A lone tryptophan, set in a helix beside a phenylalanine, was the most distinctive residue of the site on the target, ribonuclease VapC from an unclassified Novosphingobium. The binder was a helical miniprotein of 82 residues. All structures and outcomes described here were computed, and none was checked by experiment.

Target sequence: MIILDASVAVKWFIREISSDEADRLLGSAEPLFAPDLFVIEVAAALVRKANMDKSNRSASEAGLASFGEMLAHDVVRIEATRIPDMMAASRLALDLGHPLKDCIYLALAMKMGCELLTCDLRFATKARGTWTKIRVLEG

Starting binder sequence: MKPLTEEEYEELIEQAFEFKKEHGLEDFEFTSLLFALRLYFRRGDDAEEYFEELLREEPEAGQIVKDFREENSAFYERYRRR

A model of the two together, with the target as the first chain:
Amino acid sequence: MIILDASVAVKWFIREISSDEADRLLGSAEPLFAPDLFVIEVAAALVRKANMDKSNRSASEAGLASFGEMLAHDVVRIEATRIPDMMAASRLALDLGHPLKDCIYLALAMKMGCELLTCDLRFATKARGTWTKIRVLEG
Amino acid sequence: MKPLTEEEYEELIEQAFEFKKEHGLEDFEFTSLLFALRLYFRRGDDAEEYFEELLREEPEAGQIVKDFREENSAFYERYRRR
């Protein structure tokens, strides 16, 4: 089981460094999970890409449709963030001195006892004292 | 049917990358292919029902998956005989 940071999934729809490595994750046997915040973050990235440059509009619309299909078929399974989950994430954020959004992913990984996959080396470095099962997608 | 092993998943993904290059797939087309392949090989006994449903409901995506399946039929036959 792998908890997927939105920054990794965005590489499926917006080609960047390490997009081939993100694509290879889809060929893994590992089940993929994410918190509901993931849905907002990936969609926001696709919308932002189109809003910054009108030539990206068609590609962003295609990416959003593909992302919707991905969610409808549980390619990445979404775990609801309940009040206790948010409180646990808030505690982590305060302890680490780090923004809440990243700690929502960390809290879910700790709750499920599985690996967190992220593109954020700084966050991973800060969090490894708390959760050793953090992997950074090679950038 | 049993899930693919890690070795089988690696073989599948390499075939998908070669297919992308050979057919000049756009990035979103390739991502859709990968999603569909992952779903098919995780469905077990319902895999063929999923494929027929994809062809019916998403014909452009379904055609890409069908072409991939035809070009990589040895992999699919090996899977079905497991």

## Mutant 1: Y50Q

Y50Q replaced a tyrosine in the binder's third helix. The starting design could not be placed reliably on the target, so the old residue had no assignable partners. The change was expected to hurt. The mutant could not be placed either, leaving no contacts to explain the result.

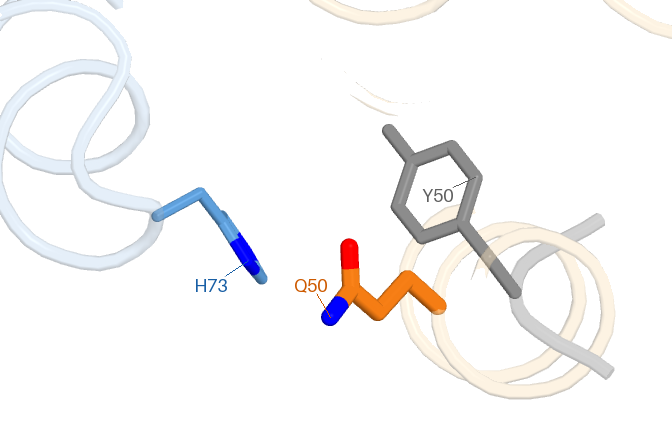
Y50Q near target His73, with the old side chain in gray, the new one in orange and target residues in blue. Here and below, any dashes link polar atoms that lie close in one sampled model; the description keeps to bonds found in a majority of the models.

## Mutant 2: Y9Q and F41N

The starting design, still without a defined interface, exchanged aromatic residues in its first and second helices for amides. These changes were expected to help, and both were carried forward. A binding mode emerged in which binder Asn41 hydrogen-bonded to the backbone of target Gly27, while binder Gln9 grazed target Ser28 and Ala29. Smaller polar groups may have suited this loop's exposed backbone.

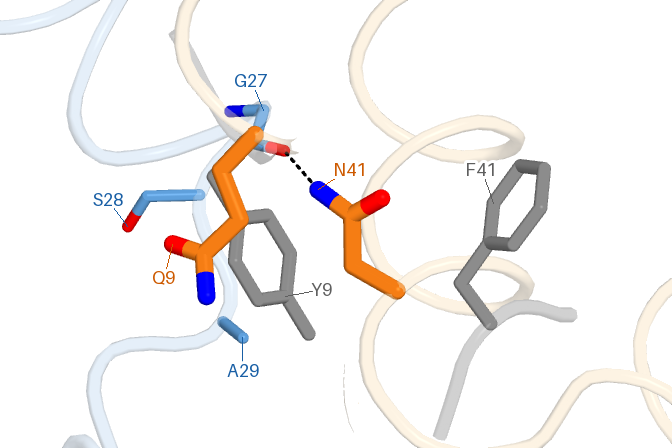
Y9Q and F41N with target Gly27, Ser28 and Ala29.

## Mutant 3: I13L and L37G

Binder Ile13 had rested against target Arg24, Gly27 and Ser28, and binder Leu37 had just reached Gly27. Substituting leucine and glycine, respectively, was expected to hurt severely. No reliable binding mode remained. Glycine may have weakened the second helix, or leucine may have fitted less well than isoleucine.

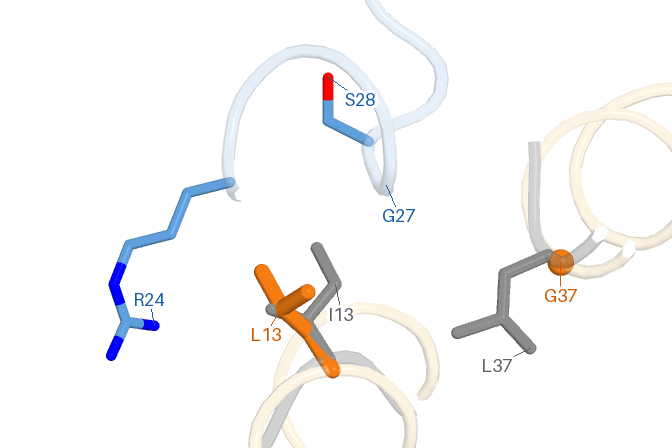
I13L and L37G with target Arg24, Gly27 and Ser28.

## Mutant 4: D27E and L34W

In the binder's second helix, Asp27 had formed a salt bridge with target Arg15, and Leu34 had lain against target Asp23, Leu26 and Gly27. The pair of changes was expected to hurt greatly. The complex became uncertain. Glutamate preserved the charge, making tryptophan's poor fit against the target helix a plausible but unisolated cause.

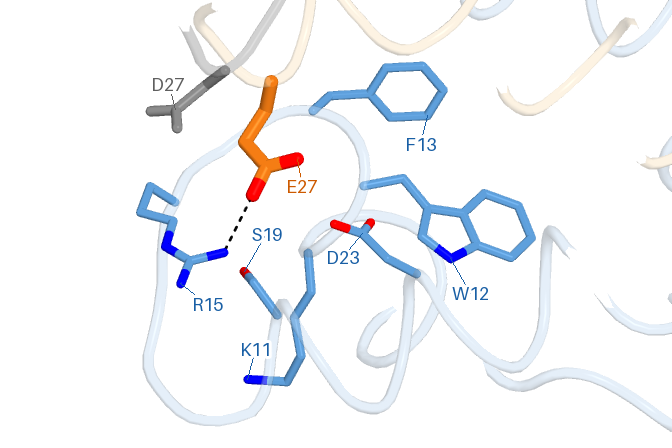
D27E with target Trp12, Arg15 and Asp23.

## Mutant 5: Y50F

Y50F removed the hydroxyl from binder Tyr50, which had brushed target His73. Little difference was expected relative to the best design so far, and tyrosine stayed. Phenylalanine made no persistent contact with the target, suggesting that the hydroxyl contributed little.

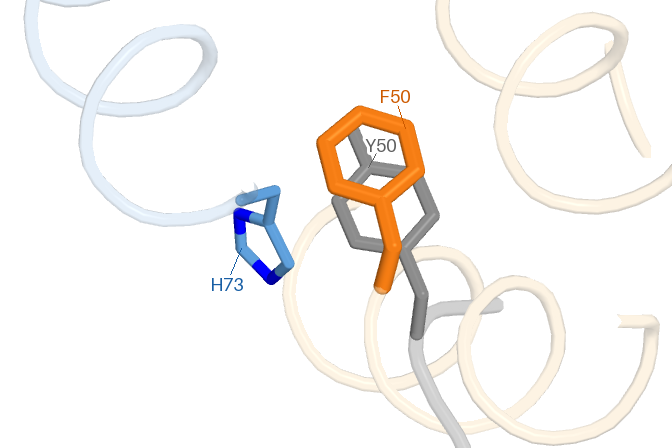
Y50F beside target His73.

## Mutant 6: F17P and F28Y

Binder Phe17 had covered target Asp20 and Arg24, whereas binder Phe28 had only skimmed target Ala62. Together, the changes were expected to hurt. Tyr28 settled against Ala62, and binder Thr31 and Phe35 gained contact with target Trp12. However, Pro17 lost touch with the target, binder Ile13 left target Arg24 and Ser28, and binder Asp27 lost its salt bridge. Proline may have distorted the first helix.

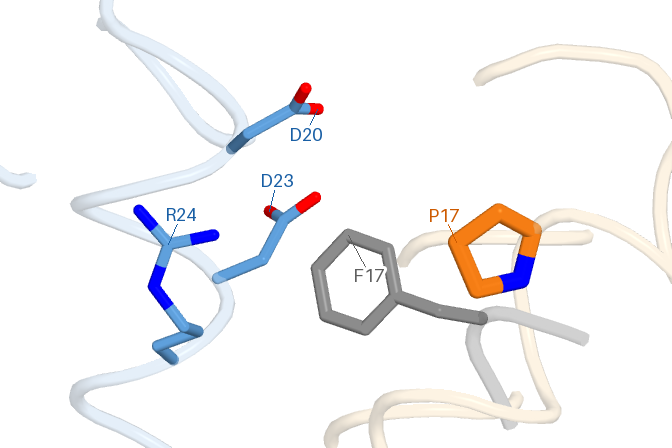
F17P with target Asp20, Asp23 and Arg24.

## Mutant 7: D27E and L34E

Glutamate replaced both binder Asp27, the partner of target Arg15, and binder Leu34, which contacted target Asp23, Leu26 and Gly27. This combination was expected to hurt badly. The binder had no dependable placement. A carboxylate beside Asp23 and Leu26 could have been both repelled and poorly hydrated, although D27E, shared with mutant 4, remained a possible cause.

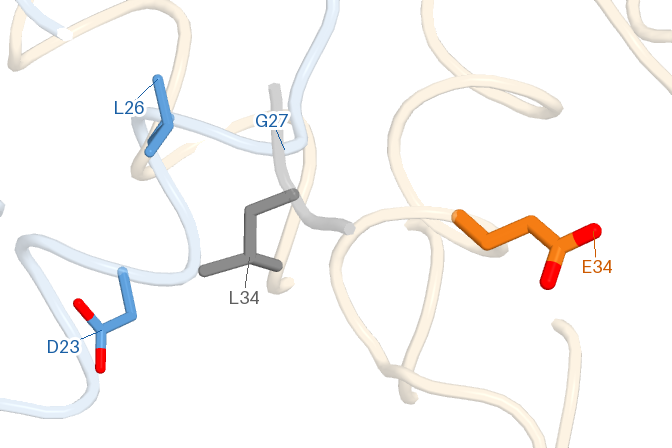
L34E laid onto the earlier design's pose, with target Asp23, Leu26 and Gly27.

## Mutant 8: E14K and F35E

Binder Glu14 had lightly touched target Arg24, and binder Phe35 had nestled among target Glu69, Met70, His73 and Val75. Introducing lysine and glutamate at these respective positions was expected to hurt substantially. The binding mode was no longer defined. Each change would have brought like charges together, Lys14 near Arg24 and Glu35 near Glu69, so either could have been responsible.

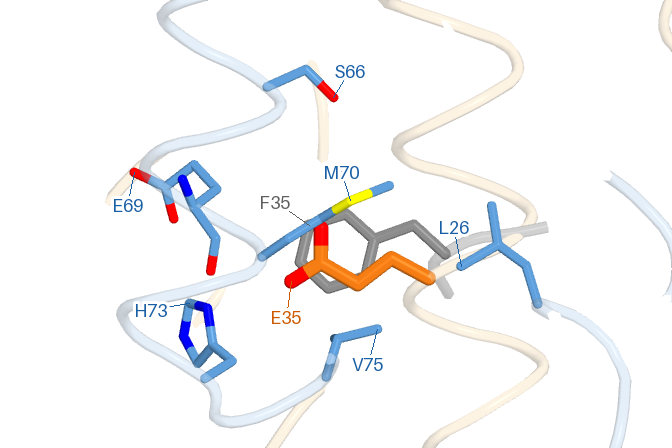
F35E with target Glu69, Met70, His73 and Val75.

## Mutant 9: F35K

Binder Phe35, with its contacts to target Glu69, Met70, His73 and Val75, was changed to lysine alone. This was expected neither to help nor to hurt appreciably, and phenylalanine was retained. Lys35 formed a salt bridge with Glu69 and lay along Met70. The favorable charge apparently offset the lost ring contacts, consistent with glutamate being unsuitable here.

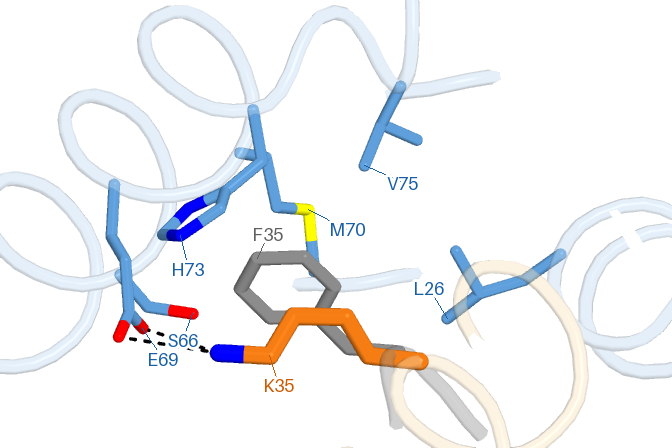
F35K with target Glu69, Met70, His73 and Val75.

## Mutant 10: E14D and D27Q

E14D shortened the binder side chain at the edge of target Arg24, and D27Q neutralized the one paired with target Arg15. The changes were expected to help, giving a new best design so far. Asp14 and binder Glu10 formed salt bridges with Arg24. Gln27 leaned on target Trp12 and Arg15 and hydrogen-bonded to target Asp23 and the Trp12 backbone. Binder Thr31 traded its own bond to that backbone for packing against Trp12 and target Leu26. An amide may have suited the mixed charges here, but neither change was tested alone.

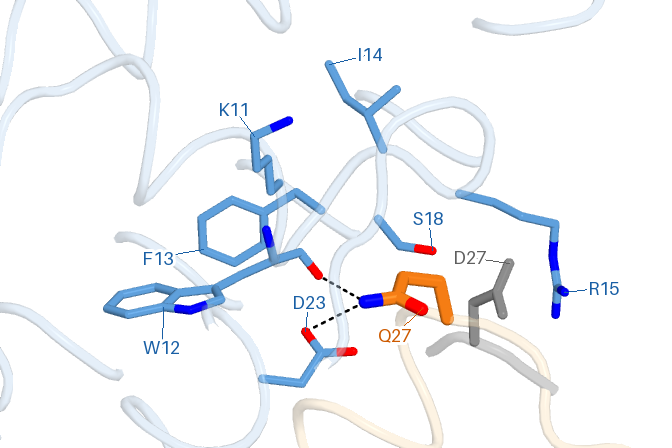
D27Q with target Trp12, Arg15 and Asp23.

## Mutant 11: L34F and R42H

Binder Leu34 had sat against target Asp23, Leu26 and Gly27, and binder Arg42 had hydrogen-bonded to the backbone of target His73. Changing both was expected to hurt considerably. No credible complex was obtained. Phenylalanine may have fitted poorly in leucine's place, and histidine may have been too short to replace arginine.

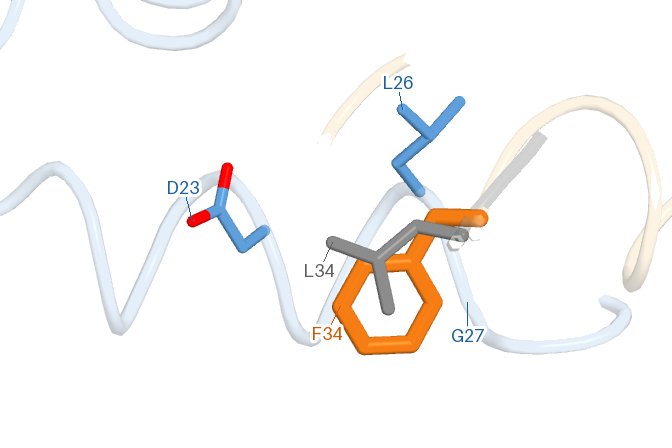
L34F with target Asp23, Leu26 and Gly27.

## Mutant 12: K20R

K20R altered binder Lys20, which had made glancing contact with target Asp23. The expected effect was negligible, so lysine remained. Arginine did form a salt bridge with Asp23, but exposed ion pairs often yield little once the cost of displacing water is paid.

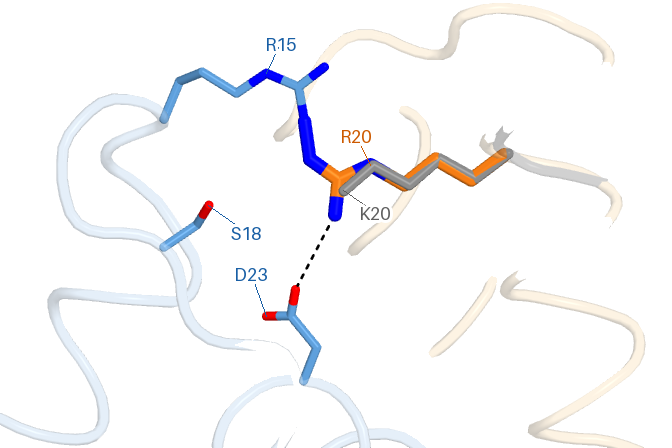
K20R with target Arg15, Ser18 and Asp23.

## Mutant 13: L37V

Binder Leu37, in marginal contact with target Gly27, was shortened to valine. This single change was expected to help and was adopted. Val37 fitted against Gly27, binder Arg38 gained contact with target Leu26, and binder Thr31 reached target Phe13 and recovered its bond to the target Trp12 backbone. Because glycine leaves the helix surface bare, a compact side chain probably let the binder seat more snugly.

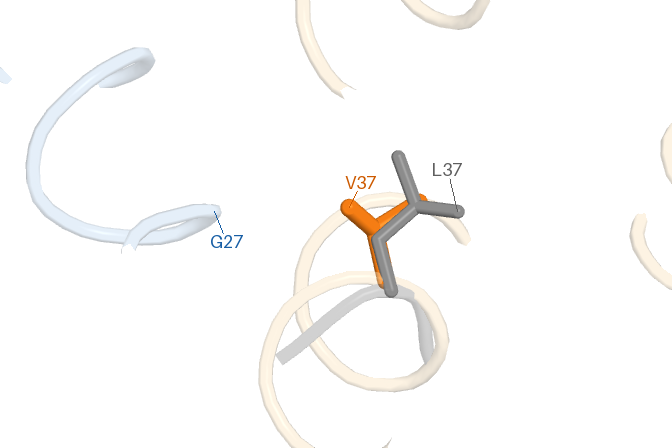
L37V against target Gly27.

## Mutant 14: F28K

Binder Phe28, which by now had no lasting target contact, became lysine. The change was expected to hurt. Lys28 touched target Ala62, but binder Lys20 came close to the like-charged target Arg15. Binder Gln9, Thr31 and Arg38 also lost contacts with target Ala29, Phe13 and Leu25, respectively, although Gln27 and Arg38 gained other hydrogen bonds. Phenylalanine may have supported the interface indirectly.

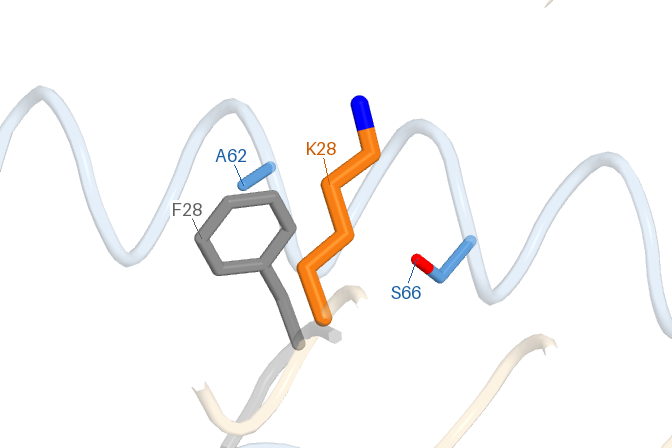
F28K with target Ala62 and Ser66.

## Mutant 15: Q9S and D14E

Binder Gln9 had hydrogen-bonded to the backbone of target Ala29, and binder Asp14 had paired with target Arg24. Relative to the best design so far, the two changes were expected to hurt. Glu14 kept the salt bridge, but Ser9 only skirted target Ser28 and Ala29, and binder Glu10 and Ile13 lost contact with Arg24. Serine was possibly too short to hold this end of the helix.

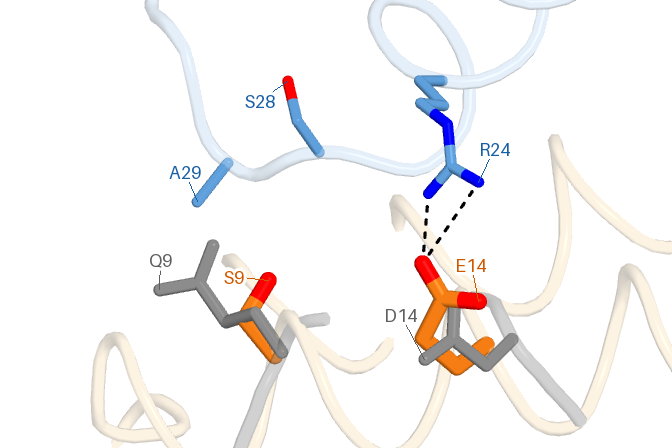
Q9S and D14E with target Arg24, Ser28 and Ala29.

## Mutant 16: Q9S and F28K

This mutant changed binder Gln9, bonded to the target Ala29 backbone, together with binder Phe28, which lacked a stable partner. The combination was expected to hurt. Ser9 merely grazed target Ser28, Lys28 again met target Ala62, and binder Leu39 left target His73. Since F28K had been unfavorable alone, serine's share was unclear.

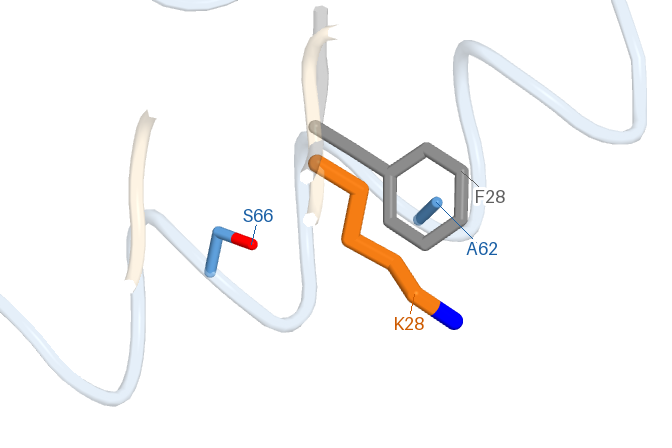
F28K with target Ala62 and Ser66.

## Mutant 17: D14E and E57K

D14E lengthened the binder's partner for target Arg24, while E57K reversed the charge of a third-helix residue with no regular target contact. These changes were expected to help, and both were kept. Glu14 maintained its salt bridge, and Lys57 formed one with target Glu69. Binder Arg38 and Arg42 gained bonds to the backbone of target Val75 and Ala29, respectively, while binder Gln9, Glu10 and Gln27 each lost a polar contact. The new charge pair plausibly contributed, though E57K was not tested alone.

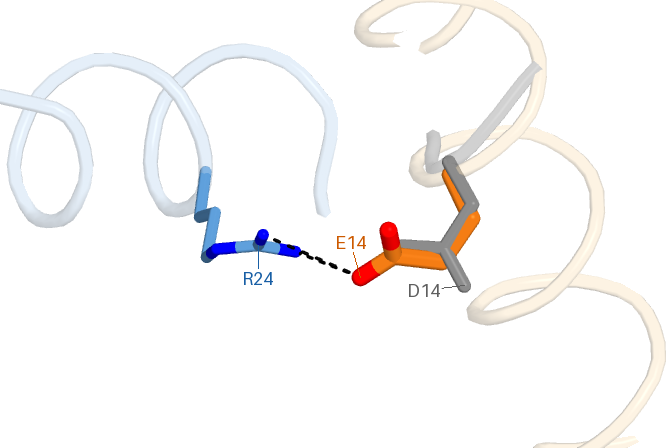
D14E beside target Arg24.

## Mutant 18: T31A and L34Y

Binder Thr31 had bonded to the backbone of target Trp12 and contacted Trp12, Phe13 and Leu26, while binder Leu34 had adjoined target Asp23, Leu26 and Gly27. The changes were expected to hurt sharply. The binder could no longer be positioned with confidence. Alanine removed the hydrogen-bonding hydroxyl, and tyrosine may have crowded the interface.

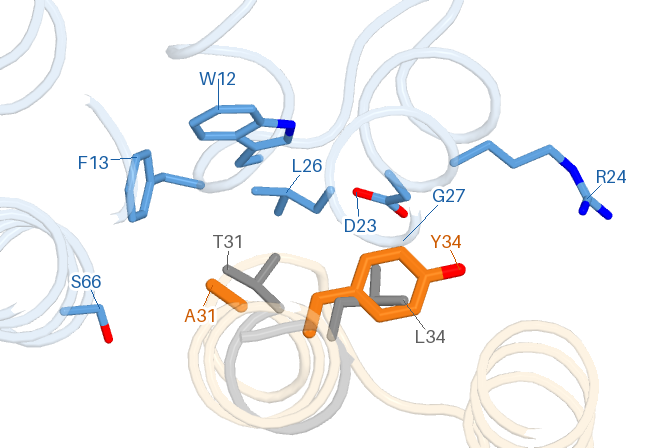
T31A and L34Y with target Trp12, Phe13, Asp23, Leu26 and Gly27.

## Mutant 19: I13W and L34Y

Aromatic residues replaced binder Ile13, which lay over target Arg24, Gly27 and Ser28, and binder Leu34, which lay over target Asp23, Leu26 and Gly27. This was expected to hurt heavily. No trustworthy arrangement of the chains remained. Both positions faced Gly27, where large rings probably prevented close approach.

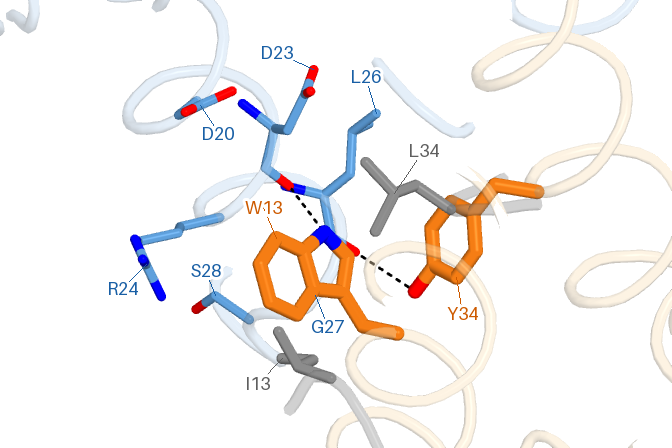
I13W and L34Y with target Asp23, Arg24, Leu26, Gly27 and Ser28.

## The resulting design

Mutant 17 was the best design overall, with a confidently modelled interface and a large predicted improvement over the start. It carried Y9Q, D27Q, L37V, F41N and E57K, with position 14 restored to glutamate.

Final binder sequence: MKPLTEEEQEELIEQAFEFKKEHGLEQFEFTSLLFAVRLYNRRGDDAEEYFEELLRKEPEAGQIVKDFREENSAFYERYRRR

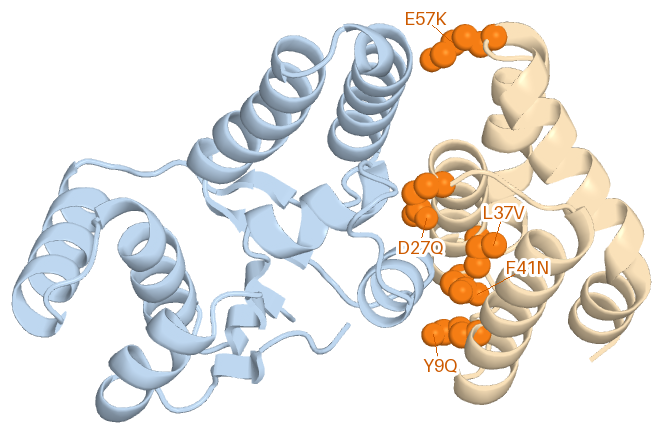
The final complex, with the target in pale blue, the binder in pale orange and side chains differing from the start as orange spheres.

The predictions favored close aliphatic packing around target Leu26 and Gly27, supplied by binder Ile13, Leu34 and Val37. Around this center, they favored hydrogen-bond donors facing the target backbone: binder Thr31 at Trp12, Asn41 at Gly27, Arg42 at Ala29, and Arg38 at Leu25, Ser28, Glu30 and Val75. Binder Gln27 suited the surface formed by target Arg15, Ser18 and Asp23.

At the flanks, the preferred design placed an acid at binder position 14 opposite target Arg24 and a lysine at 57 opposite target Glu69. Binder Phe17 and Phe30 lay along the helix bearing target Asp20, Asp23 and Arg24, and binder Tyr50 met target His73. Binder position 35 accepted phenylalanine or lysine beside target Glu69 and Met70.

The predictions argued against lysine at binder position 28 and glutamine at 50. They also disfavored mutants with aromatic or acidic residues at 34, leucine or tryptophan at 13, alanine at 31, proline at 17, glycine at 37, or like charges facing target Arg24 and Glu69, although each of these changes was assessed only alongside another.